# Mutating a nanobody against a Lactobacillus DUF1797 protein

The target is a DUF1797 domain-containing protein from an unclassified Lactobacillus.

Target sequence: MKSELEGIIKRLIAMQDGSGDIKSRHFEKDGKDLAKVTYDEDNKIFQVDEIVSGESYKFDNIDLVAIEIYDILGA

Starting nanobody, numbered sequentially along the chain: EVQLVESGGGLVQAGGSLRLSCVASGITISGHLLAWYRQPPGNERDWVATIRYSLTSYADSVKGRFTVSRDNAKNTLYLQMNSLEPEDTATYYCWDKQAGIWGQGTLVTVSS

Computed backbone of the complex, before any changes:
């Protein structure tokens, strides 16, 4: 059994490492786009855009981002 | 029945400290994402700090000066504000994401 949180955290860490062009990433469930995460390297801030609600949140803490994505995907 | 009530605001000189409280009633805040926002006079509401469980996040402008915390037994969210600057002058609001509610706000005025 695989951890969903481990998968989410690994994807967020990859955005921070910045070796590629990936500055934003979509999180989907059952083919439906539920969240967009953007990482601002200059300020070291994640922004989470929740697609259904239209709400946006900023975090400088990767664990808070991961928990919020996990909640969004479990809806 | 469900509400958040902020307190602790007031007039303080630059360099001073204040501790804001946000008491919840009609809901239990344990496990909720809680945040402080502030609205400077004539401006939009800006994010200040967030807490969920023991995890915290801060706006760059307040890092190292403000500390968000909570006491689940008292159903209360706190904001400790140190090294206050005139630019911190604003009405401070608490917010509970899961409940979708805001407090009424408490005014903080920092004089030079």
């Amino acid at each position: 059994m695989k951890s969903e949180l481990e998968g989410i955290i690994k994807r967020l860490i990859a955005m921070q490492d910045g070796s590629g062009d990936i500055k934003s990433r979509h999180f989907e469930k059952d083919g439906k786009d539920l969240a967009k995460v953007t990482y601002d390297e200059d300020n070291k801030i994640f922004q989470v855009d929740e697609i259904v609600s239209g709400e946006s949140y900023k975090f400088d803490n990767i664990d808070l981002v991961a928990i919020e994505i996990y909640d969004i995907l479990g809806a | 029945e469900v509400q958040l009530v902020e307190s602790g605001g007031g007039l303080v000189q630059a360099g001073g400290s204040l501790r804001l409280s946000c008491v919840a009633s009609g809901i239990t805040i344990s496990g909720h994402l809680l945040a402080w926002y502030r609205q400077p006079p004539g401006n939009e509401r800006d994010w200040v700090a967030t807490i969920r469980y023991s995890l915290t996040s801060y706006a760059d402008s307040v890092k190292g000066r403000f500390t968000v915390s909570r006491d689940n037994a008292k159903n209360t969210l706190y904001l400790q504000m140190n090294s206050l600057e005139p630019e911190d002058t604003a009405t401070y609001y608490c917010w509970d994401k899961q409940a979708g509610i805001w407090g009424q706000g408490t005014l903080v005025t920092v004089s030079s």

Every structure and binding outcome here comes from computation, not measurement.

## 1. Leu33Gln + Ser57Trp

Leu33Gln + Ser57Trp, in CDR1 and CDR2 respectively, gives a poorer predicted binder than the starting nanobody. Neither docks reliably, so contacts cannot explain the difference. The start remains the template, the best design so far, from which each variant is made.

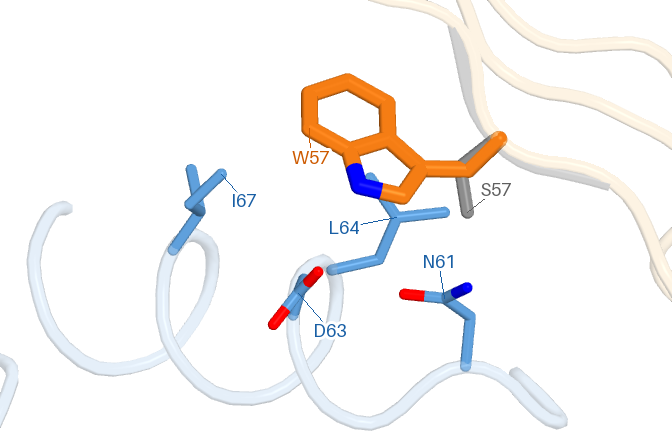
Ser57Trp near target Asn61, Asp63, Leu64 and Ile67, with the old binder overlaid on the new pose (old side chain gray, new orange, target residues blue). In every panel, a dashed line is a polar contact in that particular model; the text follows the consensus of the predictions, so the two can differ.

## 2. Leu33Met + Thr50Pro

Leu33Met + Thr50Pro is expected to help greatly. A defined binding mode appears: Met33 lies against target Tyr57, Phe59 and Glu68, while Pro50 in CDR2 also meets Phe59. Both new side chains are nonpolar, which plausibly suits these aromatic strand residues, although this variant cannot separate their contributions. Both enter the template.

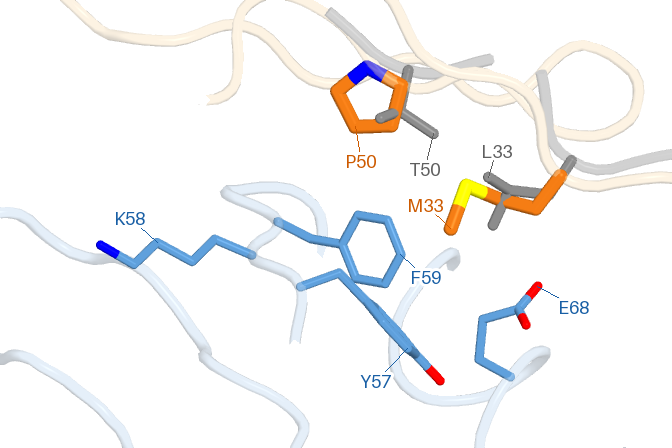
Leu33Met + Thr50Pro with target Tyr57, Lys58, Phe59 and Glu68.

## 3. Leu55Val + Ser57Thr

Leu55Val + Ser57Thr, both in CDR2, makes a far poorer predicted binder and is discarded. The shorter Val55 keeps target Leu64 but loses Asp63. Ser57 touches target Phe59 and hydrogen-bonds to Asp60, whereas Thr57 bonds to the backbone of target Lys58.

The nanobody shifts, gaining framework contacts with target Glu55, Ser56 and Tyr57, but its Trp47 leaves target Ile45 and Phe59, and its Arg52 leaves target Ile67. The two beta-branched side chains may fit the earlier arrangement badly.

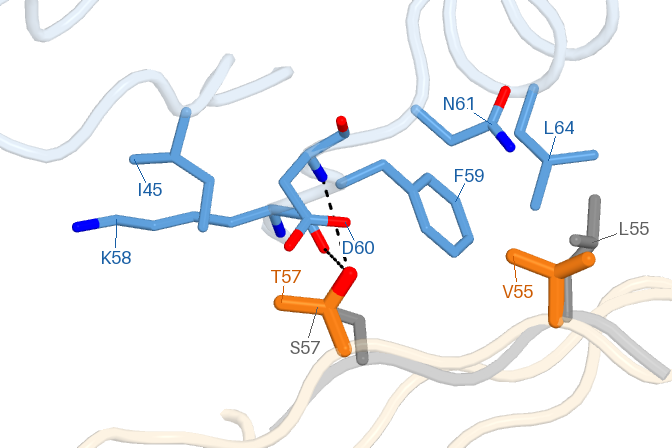
Leu55Val + Ser57Thr with target Ile45, Lys58, Phe59, Asp60, Asn61 and Leu64, the old binder overlaid on the new pose.

## 4. Tyr53Trp + Ser57Asp

Tyr53Trp + Ser57Asp is expected to hurt, so the template stands. Either ring at CDR2 position 53 rests on target Ile67. Asp57 hydrogen-bonds to the target backbone at Asp60 and Asn61, but both it and the nanobody's own Asp60 now lie near the negative charge of target Asp60. Binder Tyr58 also loses its backbone bond to that residue. These costs may outweigh the gains, which include a hydrogen bond from Gln98 to target Glu68.

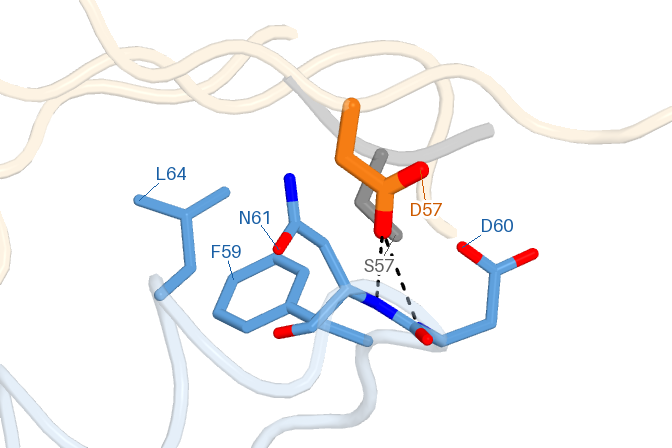
Ser57Asp beside target Phe59, Asp60, Asn61 and Leu64.

## 5. Arg52His + Tyr58Arg

The CDR2 pair Arg52His + Tyr58Arg yields a much poorer predicted binder, with no reliable docking, and is dropped. In the template, Arg52 forms salt bridges with Glu68 and Asp71 on the target helix, which a shorter, mostly neutral histidine is unlikely to reproduce. Replacing Tyr58 may also contribute.

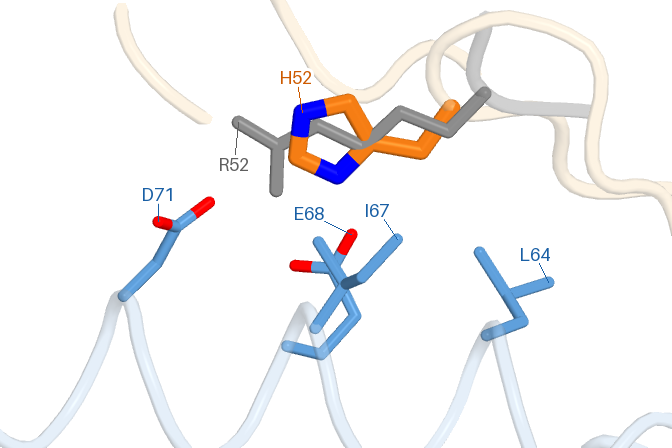
Arg52His with target Leu64, Ile67, Glu68 and Asp71.

## 6. Met33Arg + Leu55Ile

Met33Arg + Leu55Ile produces a better predicted binder and becomes the template. Arg33 preserves methionine's packing against target Tyr57 and Phe59 and takes over the salt bridge to target Glu68 from Arg52. Its long chain and charged tip seem suited to this mixed aromatic and acidic patch. Ile55 retains target Asp63 and Leu64, and Pro50 now reaches Leu64 too, so either mutation could account for the gain.

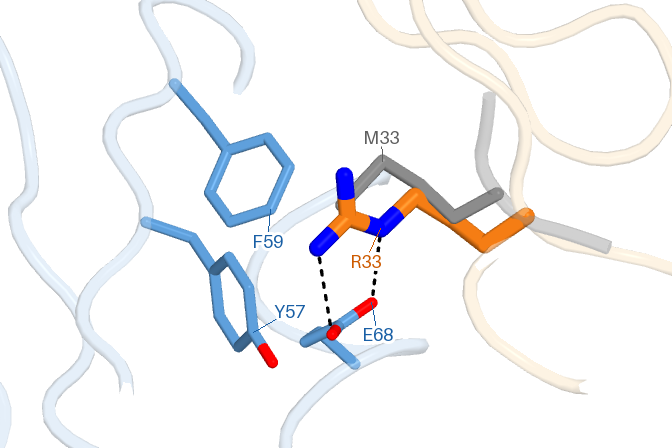
Met33Arg with target Tyr57, Phe59 and Glu68.

## 7. Ser57Gly

Ser57Gly is expected to help and is carried forward. Serine's contact with target Phe59 and hydrogen bonds to Asp60 disappear, and glycine only grazes target Asp60 and Leu64. The contacts do not explain the improvement; glycine's small size or backbone freedom may let CDR2 settle more comfortably.

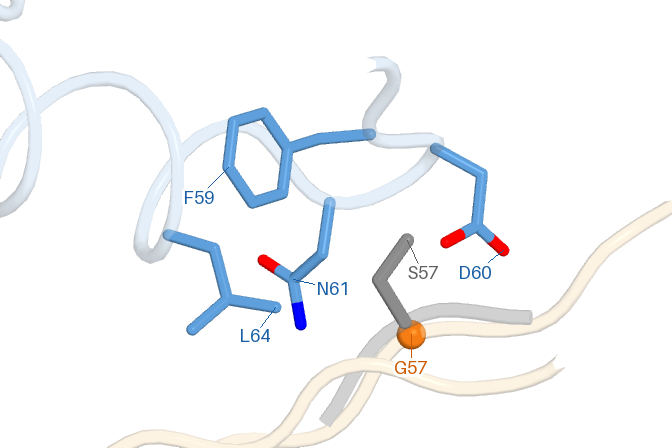
Ser57Gly near target Phe59, Asp60, Asn61 and Leu64.

## 8. Tyr53Asp + Gln98Glu

Tyr53Asp + Gln98Glu is expected to hurt badly and is not kept. The nanobody no longer has a dependable placement. Tyr53 covers target Ile67 in the template, while Gln98 in CDR3 just brushes target Asp71. Removing a ring and adding two negative charges near an acidic helix could both be costly.

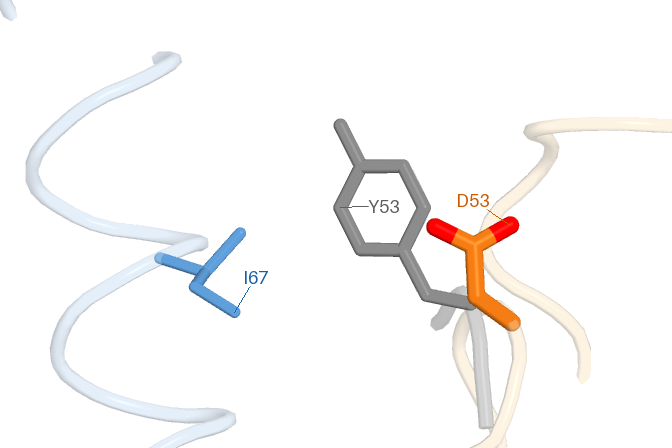
Tyr53Asp beside target Ile67.

## 9. Pro50Thr

Pro50Thr, which restores the starting residue, gives a far poorer predicted binder. Threonine retains target Leu64 but loses Phe59, and binder Lys97 stops packing against target Glu68. This single reversion shows that proline matters in the current template, perhaps through its ring's fit on Phe59 or its rigid backbone. Pro50 stays.

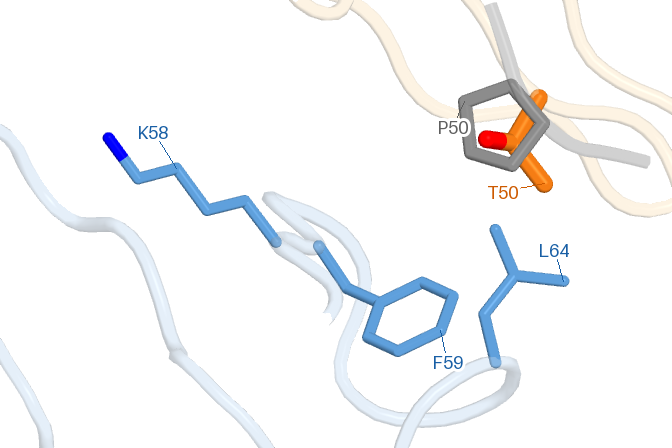
Pro50Thr with target Lys58, Phe59 and Leu64.

## 10. Arg52Asn + Tyr53Ile

With Arg52Asn + Tyr53Ile, the nanobody is a much poorer predicted binder, and its position becomes uncertain. Both original residues contact target Ile67, and Arg52 pairs with target Asp71. Asparagine cannot supply that charge and isoleucine lacks tyrosine's broad face, so either may be responsible. Neither is adopted.

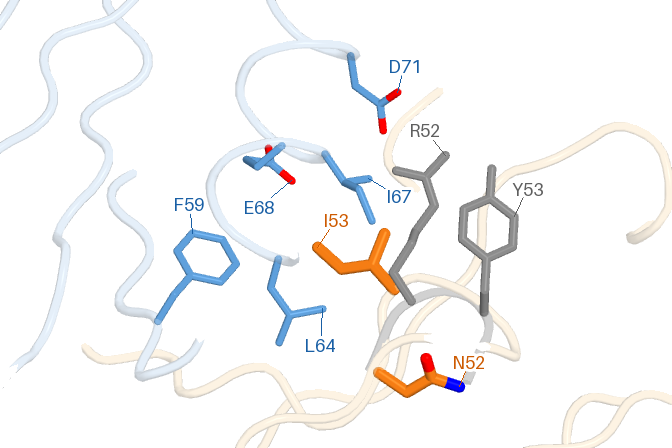
Arg52Asn + Tyr53Ile with target Phe59, Leu64, Ile67, Glu68 and Asp71.

## 11. Pro50Glu + Tyr53Asp

Pro50Glu + Tyr53Asp is expected to hurt severely, leaving the template unchanged. No convincing complex forms. Carboxylates replace the residues that cover target Phe59, Leu64 and Ile67, and burying charge against these hydrophobic side chains is probably unfavorable.

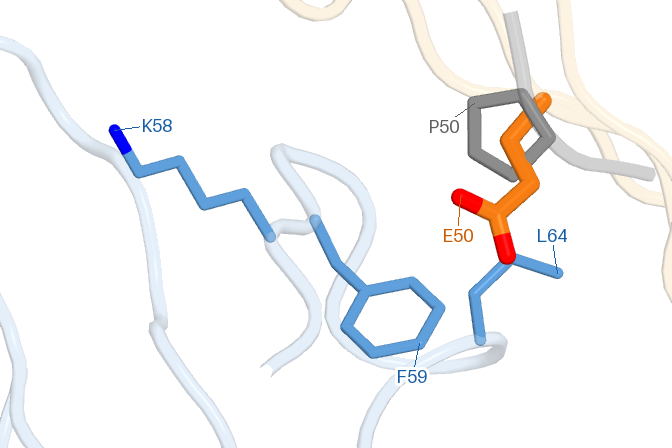
Pro50Glu near target Lys58, Phe59 and Leu64.

## 12. Ile55Pro

Ile55Pro makes a far poorer predicted binder, without a trustworthy binding mode. Isoleucine sits against Asp63 and Leu64 of the target helix. Proline has less reach and restricts the backbone, so it may both remove packing and distort CDR2. Ile55 is retained.

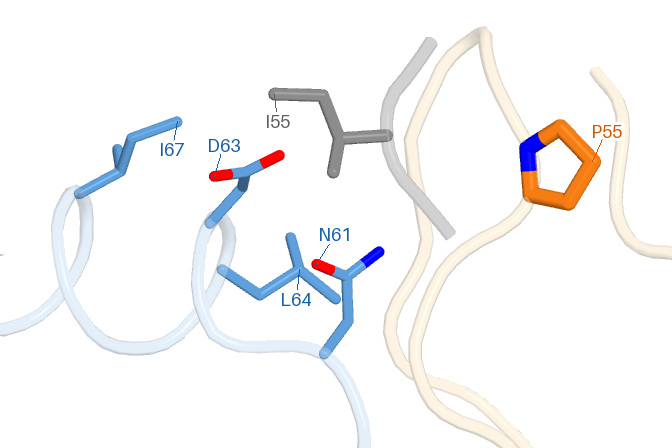
Ile55Pro overlaid on the template's pose, with target Asn61, Asp63, Leu64 and Ile67.

## 13. Arg33Tyr + Gly57Lys

Arg33Tyr + Gly57Lys is expected to hurt greatly and is set aside. Docking becomes unreliable. Tyrosine cannot replace the salt bridge from Arg33 to target Glu68, while lysine adds bulk where glycine lies near target Asp60 and Leu64. Lost charge pairing, crowding or both could explain the result.

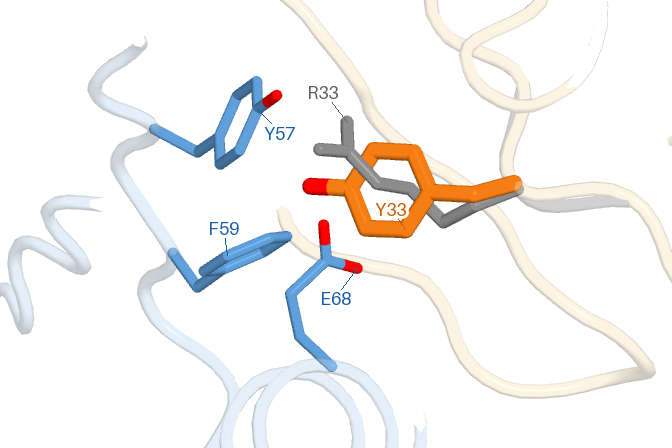
Arg33Tyr overlaid on the template's pose, with target Tyr57, Phe59 and Glu68.

## 14. Tyr53Ser

Tyr53Ser is a much poorer predicted binder than the template and is rejected. Removing the ring that lies on target Ile67 is enough to leave the complex poorly defined. This suggests that the hydrophobic contact is an important anchor, beyond the reach of a small polar side chain.

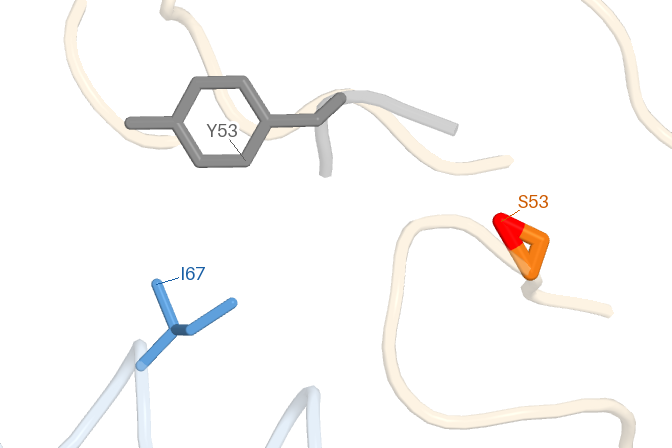
Tyr53Ser overlaid on the template's pose, with target Ile67.

## 15. Arg33Met + Gly57Trp

Arg33Met + Gly57Trp gives a far poorer predicted binder with no clear placement, so the template stands. Methionine gives up the salt bridge to target Glu68, but it supports docking in variant 2. Crowding by tryptophan near target Asp60 and Leu64 is therefore the likelier cause, though it is not tested alone.

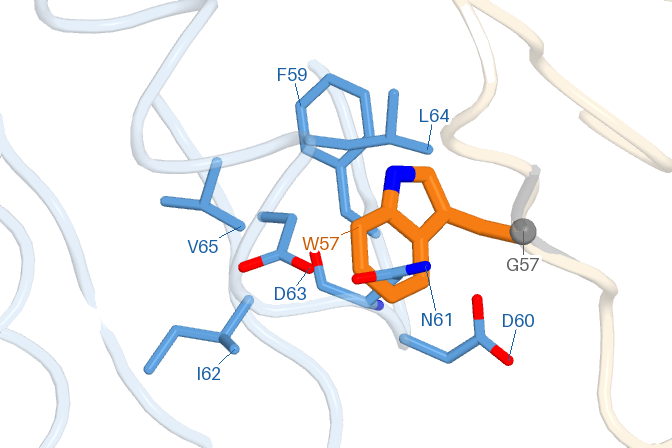
Gly57Trp overlaid on the template's pose, with target residues Phe59 through Val65.

## 16. Lys97Arg

Lys97Arg, in CDR3, is expected to hurt. Both side chains form salt bridges with target Glu50 and Glu68 and lie against Tyr57. Arginine adds a hydrogen bond to that tyrosine but loses packing against Glu68, so its broader tip may fit less well despite the same charge. Lys97 stays.

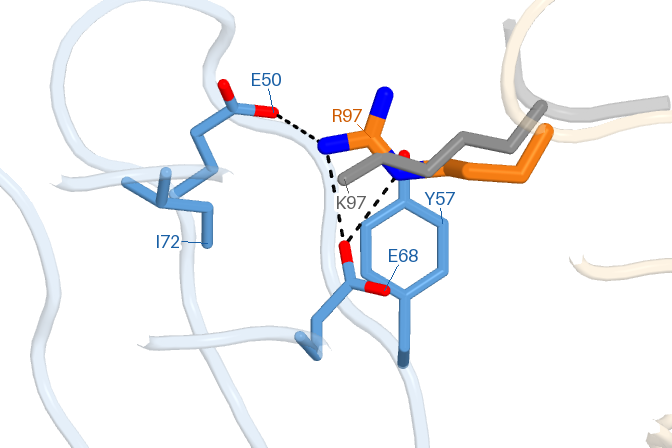
Lys97Arg with target Glu50, Tyr57, Glu68 and Ile72.

## 17. Tyr58Phe

Tyr58Phe leaves predicted binding essentially unchanged. Either residue hydrogen-bonds to target Asp60 through its backbone, which probably explains why the hydroxyl is dispensable. The template keeps tyrosine.

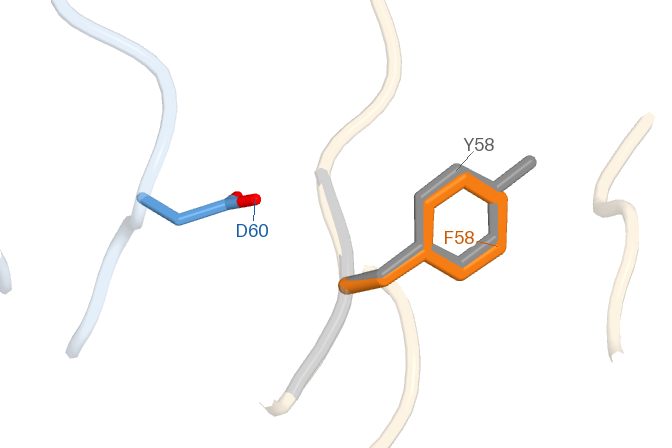
Tyr58Phe beside target Asp60.

## The resulting design and the target's preferences

The best design is variant 7, carrying Leu33Arg + Thr50Pro + Leu55Ile + Ser57Gly. It is a far better predicted binder than the start, with a confidently modelled interface.

Final sequence: EVQLVESGGGLVQAGGSLRLSCVASGITISGHRLAWYRQPPGNERDWVAPIRYSITGYADSVKGRFTVSRDNAKNTLYLQMNSLEPEDTATYYCWDKQAGIWGQGTLVTVSS

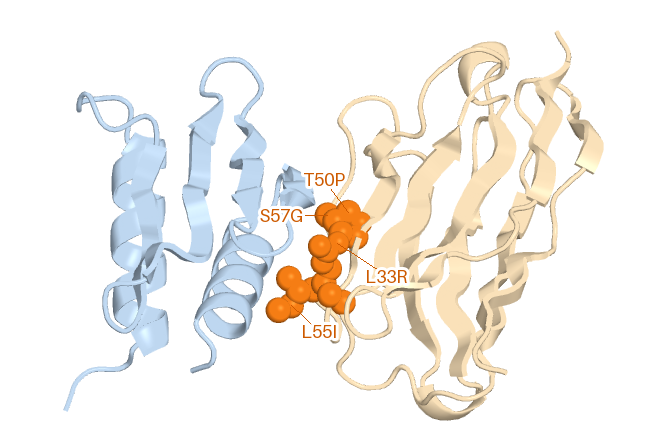
The final complex, with the target pale blue, the nanobody pale orange and side chains that differ from the start as orange spheres.

The predictions favor a binder that covers the target's hydrophobic residues and meets the neighboring acids with positive charge. Binder Pro50 fits target Phe59 and Leu64, Ile55 adds aliphatic packing on Leu64, and the aromatic Tyr53 covers target Ile67. Binder Arg33 pairs with target Glu68 while lying on Tyr57 and Phe59, and binder Arg52 pairs with target Asp71. At position 97, lysine is preferred to arginine for bridging target Glu50 and Glu68.

Binder Trp47 and Trp95 add packing, and Lys63 pairs with target Asp60, though none is tested by mutation. Binder position 57 fares best as glycine, while position 58 bonds through its backbone and accepts tyrosine or phenylalanine.

The predictions disfavor threonine at binder position 50, proline at 55 and loss of the ring at 53. On the less direct evidence of paired mutations, they also argue against replacing Arg52, adding bulk at 57 or bringing acidic side chains to this already acidic surface.